# Fitting a minibinder to the sheet of a DUF3224 protein

The site on this DUF3224 domain-containing protein from Pseudonocardiaceae posed a mixed chemical problem. Its strands presented aromatic and aliphatic side chains, which favor burial, among polar groups that need new partners when they give up water. Every structure and binding effect described here was predicted by a model, and none should be taken as an experimental finding.

Target sequence: MTSTYDRADHFDASEEQRTMPQHADCAFTVELSDSLPVDWEGGTVVRNRFAKTFTGELTGAGVVEATMFGTPDGGCAAYIGVERFEGTVGERKGSFVLLHSATMAAGTGTQTVAILAGSGTGELAGITGHADLRPDHTLTLHFDL

Starting minibinder, 76 residues: MDDRRRIASLKFRYDDATYYLEVYSDGDTYELTVRIEDDGDTEEYEVDAPNLLAAFALLSKYNAQLALLLLALFLI

Co-folded model of the target and the binder:
Amino acid sequence: MTSTYDRADHFDASEEQRTMPQHADCAFTVELSDSLPVDWEGGTVVRNRFAKTFTGELTGAGVVEATMFGTPDGGCAAYIGVERFEGTVGERKGSFVLLHSATMAAGTGTQTVAILAGSGTGELAGITGHADLRPDHTLTLHFDL
Amino acid sequence: MDDRRRIASLKFRYDDATYYLEVYSDGDTYELTVRIEDDGDTEEYEVDAPNLLAAFALLSKYNAQLALLLLALFLI
Repeated sequence: MTSTYDRADHFDASEEQRTMPQHADCAFTVELSDSLPVDWEGGTVVRNRFAKTFTGELTGAGVVEATMFGTPDGGCAAYIGVERFEGTVGERKGSFVLLHSATMAAGTGTQTVAILAGSGTGELAGITGHADLRPDHTLTLHFDL
Repeated sequence: MDDRRRIASLKFRYDDATYYLEVYSDGDTYELTVRIEDDGDTEEYEVDAPNLLAAFALLSKYNAQLALLLLALFLI
């Protein structure tokens, strides 16, 4: 079965769009713009808005709308967030949205920060990928254009 | 470098008090300073931790909303 396939489509230009994964490294700072505790049975819920300033291979600004949850005993916590970045990635100017989610329980945590496909504008139209955020407020964006 | 860099500086109000939180890090360790101003009284705390989880655990026993905000800062 596999021996019948031909590689004639190898000359197609379709691979340049998918074979050029890139990364960009940056640091950022965070300010709290707004904080609204929300009535919640069974724990603490807070809606926070953060302003971020990026320097490095990402340069620009971000705004994060986040909902945070924690249990009364502090045994677990979670957040979800929507972040809009505006600025430059390398030499490309535009904007895109990052979707955040994270959980923290029993001394372990998970985190996902993904580029919302379809959210890119300007020279960043079509951007896809994800970000690795580190607790020291450095970030590596892994992306395709 | 000799000292950690400041990675966050926040001011917010909670339960009729004003909180000032500063976070310093060299990438491996974290220092948190918390100053609380409430009706003329001022309290300050300093917490050194080798990682986010240790810092969160120390603060959560003291103030759940502050600990949750700290967690957000390290995850956003």

The binder met the target mainly through its first strand and second helix. Each round mutated the template, meaning the best design so far. Residues belong to the binder unless labelled as the target's.

## The second helix and the target's sheet

Round 1 combined G27W, at a loop glycine that grazed target D136, with A72Y, at a second-helix alanine resting on target F50 and M68. The variant was predicted to associate less readily than the template. No reliable pose emerged, so crowding by either large ring was only a possible explanation.

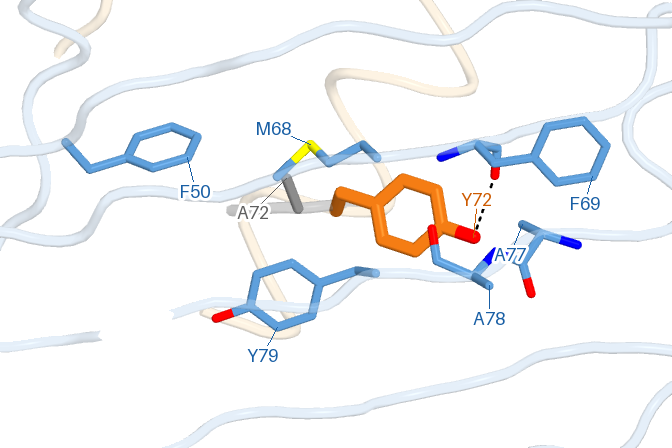
A72Y beside target F50, M68 and Y79, with the old side chain gray, the new one orange and target residues blue. Dashes in these pictures mark polar contacts in a single prediction; the text counts only contacts that most of the models share.

Round 2 tried A72Q at the same alanine, with I76V at the terminal residue, which lay against target V30, F50 and Y79. The predicted result was a gain in binding, and this became the template. V76 kept those contacts and its backbone hydrogen bond to target K52, while Q72 added target Y79. Glutamine's flexible reach may have helped, as may the smaller terminus.

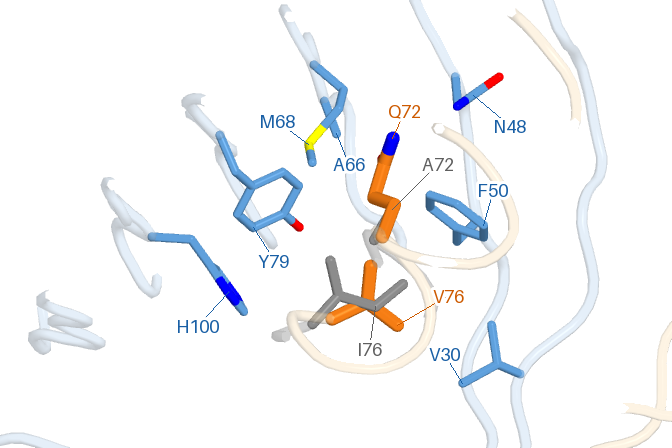
I76V and A72Q among target V30, N48, F50, M68 and Y79.

Round 3 made L73A and F74Y. The backbone of L73 had hydrogen-bonded to target H137, and F74 had leaned on target P135. The variant was predicted to bind about equally well, and the template stayed. These contacts survived, suggesting that neither depended on the exact side chain.

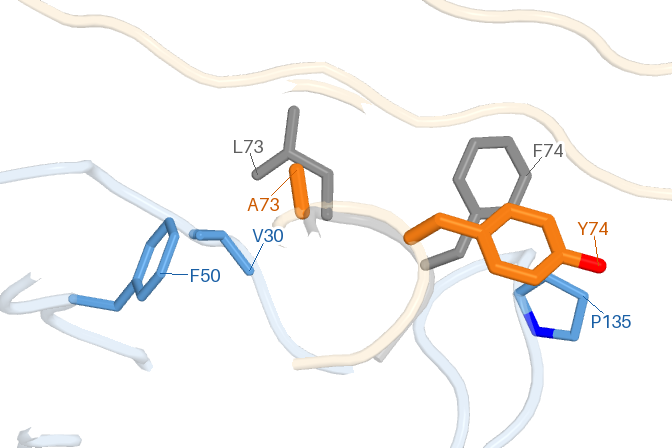
L73A and F74Y with target V30, F50 and P135.

Round 4 changed the first strand with L10F and Y14E, where the old residues touched target H137 and L32 respectively. It also made L69V, at a leucine on target L32 and F50, and L71F, at one on target M68 and M104. Modelled association was poorer than the template's. With no dependable pose, contacts could not explain why.

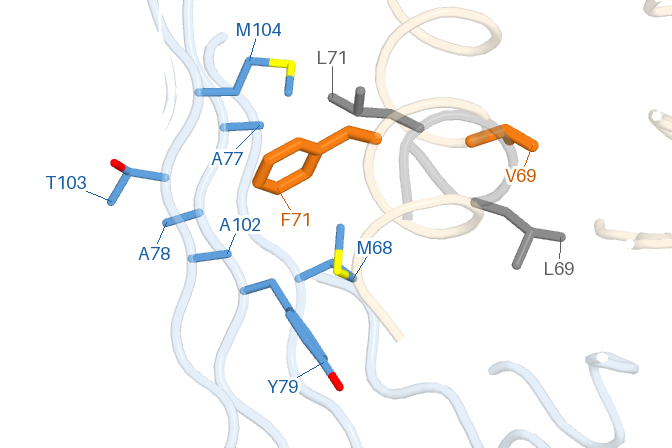
L71F and L69V, shown with target M68, Y79, A102 and M104.

Round 5 paired P50E, in a loop without lasting target contact, with Q65H, at a second-helix glutamine touching target P37. Computed binding showed a gain, and both were kept. H65 retained target P37, reached target V46 and hydrogen-bonded to target S35, while E50 stayed unengaged. A ring able to both pack and hydrogen-bond plausibly suited this patch, though it was not tested alone.

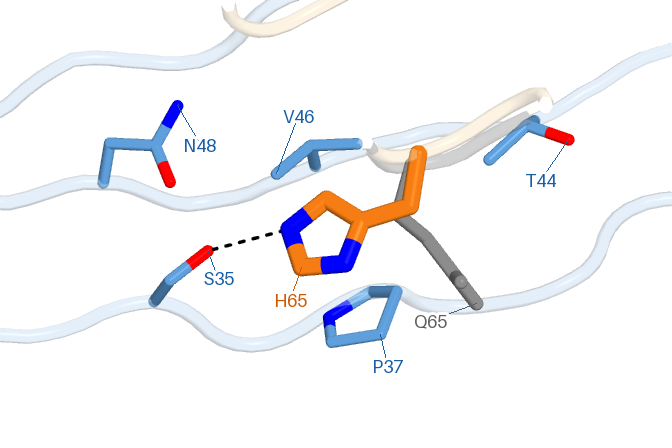
Q65H beside target S35, P37 and V46.

Round 6 made only L69F, enlarging the leucine on target L32 and F50. The variant was expected to bind about as well as the template and was not kept. F69 exchanged target F50 for target V46 and N48, while H65 lost its hold on target S35 and V46. The gains and losses apparently cancelled.

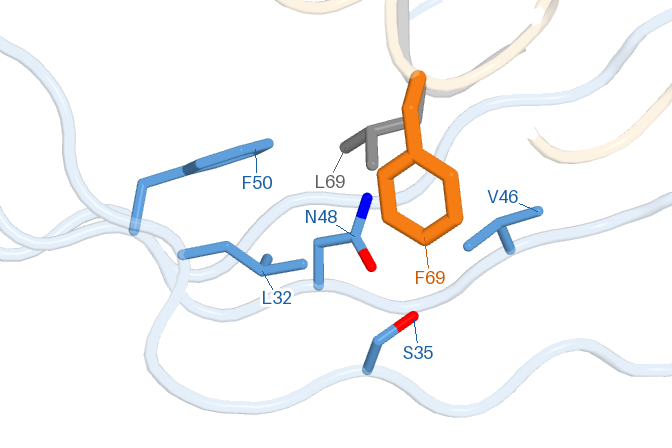
L69F among target L32, V46, N48 and F50.

Round 7 combined R5Y, F56Q and L75Y. R5 had hydrogen-bonded to the backbone of target D136 and H137, F56 had touched target G74, and L75 had rested on target Y79 and A102. The variant was predicted to associate as readily as the template, which stayed. Y75 added packing against target M104 and Q111, perhaps offsetting the contacts lost at positions 5 and 56.

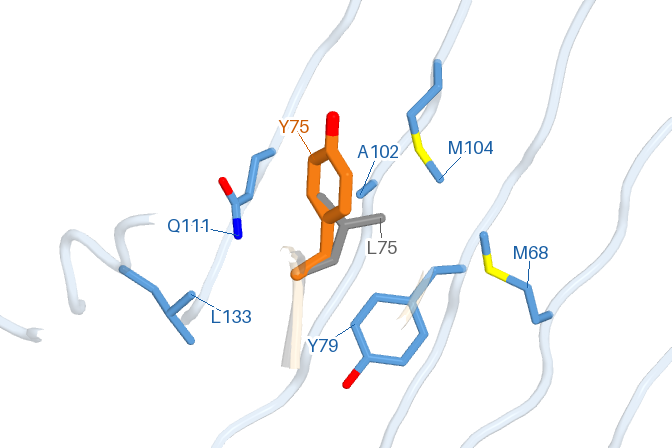
L75Y with target Y79, A102, M104 and Q111.

Round 8 made L10I beside target L32, S25K at a serine grazing target D136, H65K at the histidine bonded to target S35, and L75I over target Y79 and A102. The computed result was a loss of binding. K65 only brushed target T44, whereas I10, K25 and I75 all found packing partners. Losing the histidine's fit was one plausible cause.

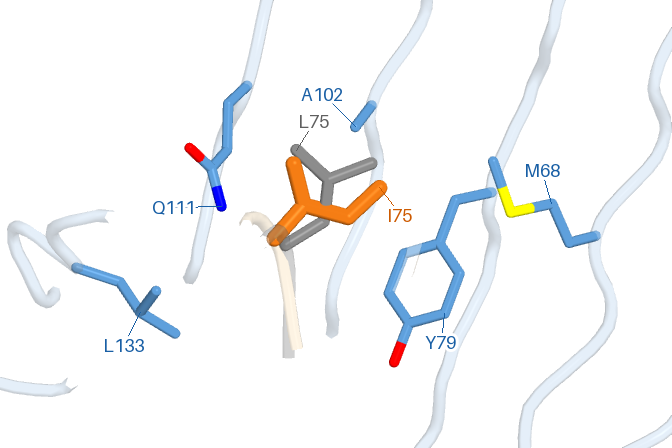
L75I near target M68, Y79, A102 and Q111.

## The first strand and the neighboring helix face

Round 9 made S9N alone, at a first-strand serine in faint contact with target V30 and E31. The variant was predicted to bind better and became the template. N9 formed a backbone-to-backbone hydrogen bond with target V30, as did I7 in this design. Since serine has the same backbone groups, asparagine probably acted indirectly, by favoring a strand position suited to pairing.

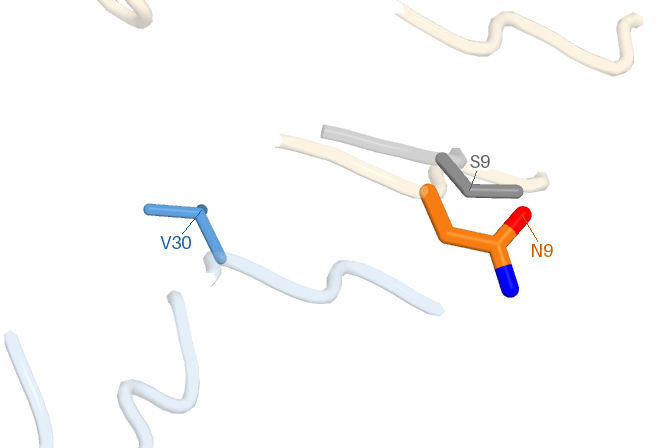
S9N beside target V30.

Round 10 introduced S25Y beside target D136, L52K at a first-helix leucine on target P135, and V76I against target V30, F50 and Y79. The variant was predicted to associate far less readily than the template. Y25 and I76 kept their partners, but K52 lay on target M104, and the strand pairing with target V30 disappeared. That indirect loss may have mattered most.

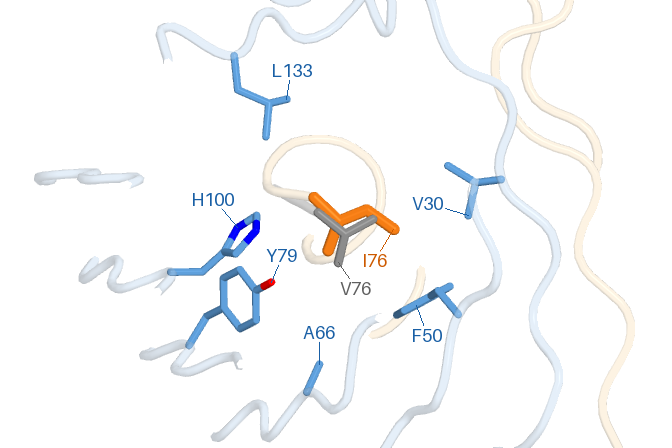
V76I among target V30, F50 and Y79.

Round 11 made I7L and N9S at the residues paired with target V30, plus L73F at a leucine now touching target V30 and H137. Modelled binding showed a large loss. The binder shifted, L7 only skimmed target P135 and D136, and S9 and R5 lost their hydrogen bonds to the target. F73 added target F50, apparently too little to make up for the displaced strand.

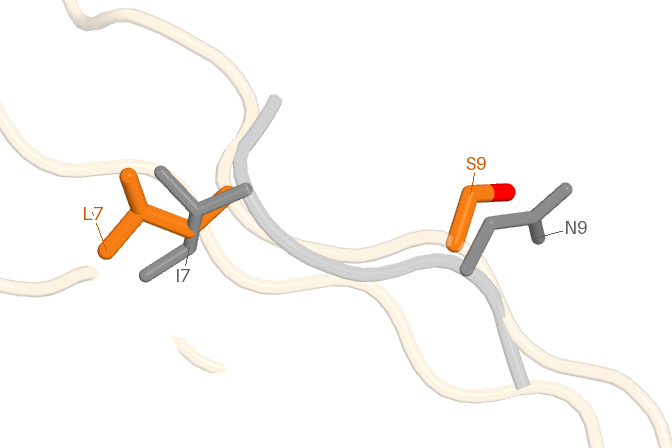
I7L and N9S, with the old binder laid onto the new pose and no target residue near enough to draw.

Round 12 joined A8S, at an alanine grazing target V30 and H137, to L69V, at the leucine on target L32 and F50. The variant was expected to bind far worse. S8 had no stable partner, V69 made only glancing contacts, and R5 let go of the target backbone. Either mutation might have unsettled the first strand.

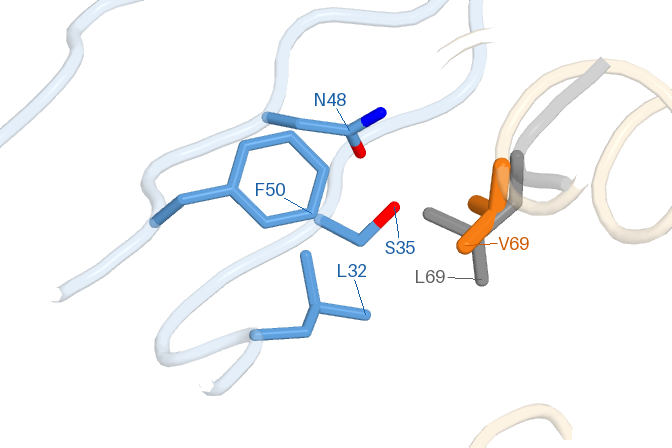
L69V with target L32, S35, N48 and F50.

Round 13 combined R5K, H65Y and Q72L. In the template, R5 hydrogen-bonded to the backbone of target F28, D136 and H137, H65 to target S35, and Q72 to target N48. Predicted association fell far below the template's. Y65 preserved its bond, but L72 could only pack, K5 disengaged, and the strand pairing vanished. Lysine lacks arginine's broad array of donors and leucine lacks glutamine's amide, so either could have contributed.

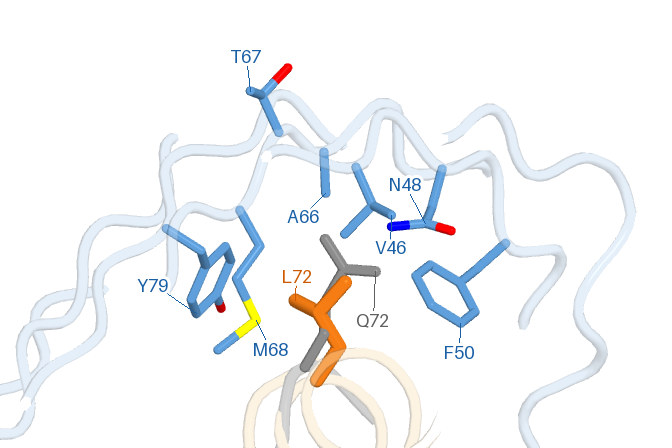
Q72L among target N48, F50, M68 and Y79.

Round 14 paired R5K, at that same arginine, with L73A, at the leucine on target V30 and H137. The result was a large loss in computed binding. The pose moved, K5 found no steady partner, and I7 lost its backbone bonds, although A73 kept its own to target H137. Replacing R5 or L73 had been tolerated in rounds 7 and 3, so the combination, or the newer strand arrangement, may have been less forgiving.

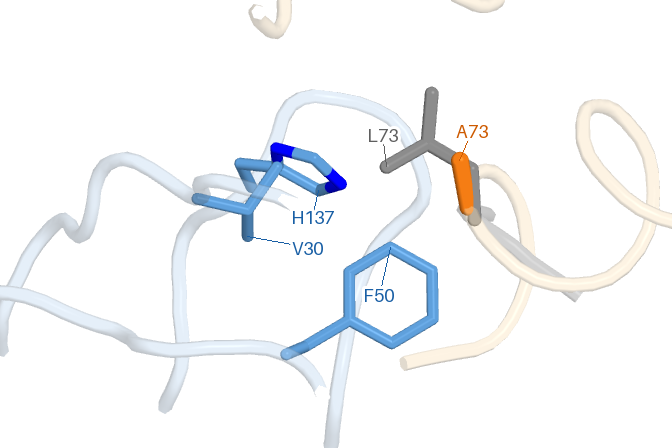
L73A beside target V30, F50 and H137.

## The target's loops and the interface rim

Round 15 made S25I beside target D136 and F74I against target P135, together with S60T and L70V, neither of which had a regular target partner. The variant was predicted to bind better, and all four were carried forward. I25 and I74 kept their contacts, T60 reached target D73, and V70 remained unengaged. Branched side chains may have fitted these loops more closely, but no single mutation could be credited.

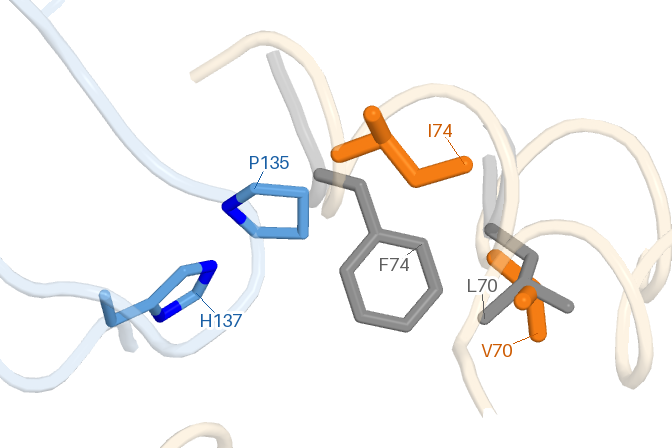
F74I and L70V, shown with target P135 and H137.

Round 16 combined Y30D and L68I. Y30, on the third strand, had packed against target P135 and D136 and hydrogen-bonded to their backbone, while L68 had touched target T44, M68 and G70. The variant was predicted to associate far less readily. D30 lost contact, I68 settled on target V46, M68 and F69, and I7 lost its backbone bonds. A short acid probably suited the neighborhood of target D136 poorly, though the helix mutation could also have contributed.

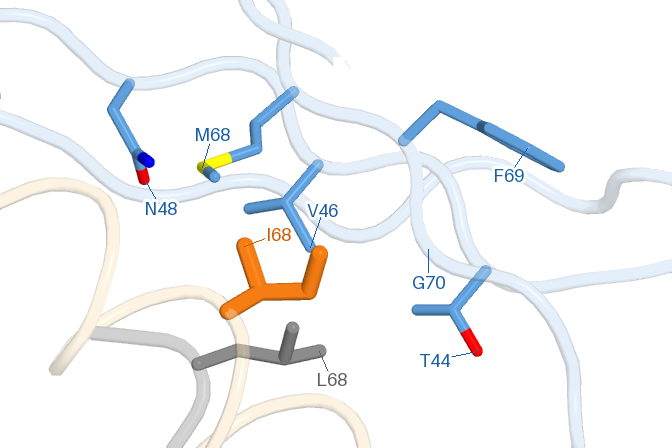
L68I among target T44, V46, M68, F69 and G70.

Round 17 made D3N in a loop and T33L on the third strand, both without stable target contact, and L69V, where leucine by now only brushed target N48. Computed binding showed a gain, and the variant became the template. None of the new residues engaged the target steadily, although L10 gained target V30 and E31, so contacts explained little. L69V had accompanied losses in rounds 4 and 12, but here the leucine had little packing to give up, which may have made valine acceptable.

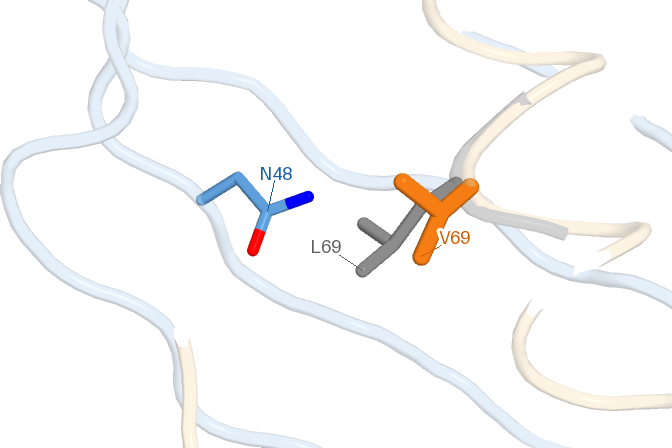
L69V near target N48.

## The whole interface

The round 17 design was the best overall and was predicted to bind far better than the start. It carried D3N, S9N, S25I, T33L, P50E, S60T, Q65H, L69V, L70V, A72Q, F74I and I76V.

Final sequence: MDNRRRIANLKFRYDDATYYLEVYIDGDTYELLVRIEDDGDTEEYEVDAENLLAAFALLTKYNAHLALVVLQLILV

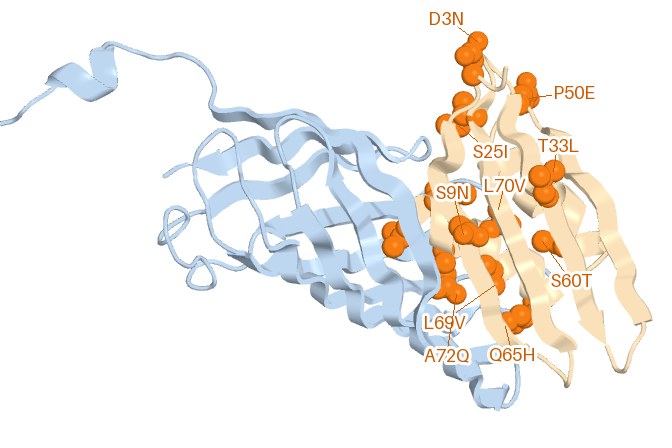
The final complex, with the target pale blue, the binder pale orange and side chains that differ from the start as orange spheres.

The predictions favored a first strand whose backbone paired with target V30 through I7 and N9, with asparagine at 9 the only improvement isolated by a single mutation. Around it, they favored arginine at 5 reaching the backbone of target D136, hydrophobic L10 and F12 on target L32, and I25, Y30 and I74 against the loop at target P135 and D136.

Along the second helix and terminus, they favored aliphatic residues at 68, 71, 73, 75 and 76 over the target's sheet, with valine at the end. Glutamine suited position 72, packing on target F50, M68 and Y79 while bonding to target N48. Histidine at 65 accompanied a gain, although its contacts were not evident in the final complex, and position 69 appeared to depend on context.

The changes to avoid, with the caution that each was tested alongside others, were lysine at 5, 52 or 65, leucine at 7, aspartate at 30, and tyrosine or leucine at 72. Above all, the predictions favored preserving the first strand's hydrogen bonds to the target, since every large loss in modelled binding came with some of them broken.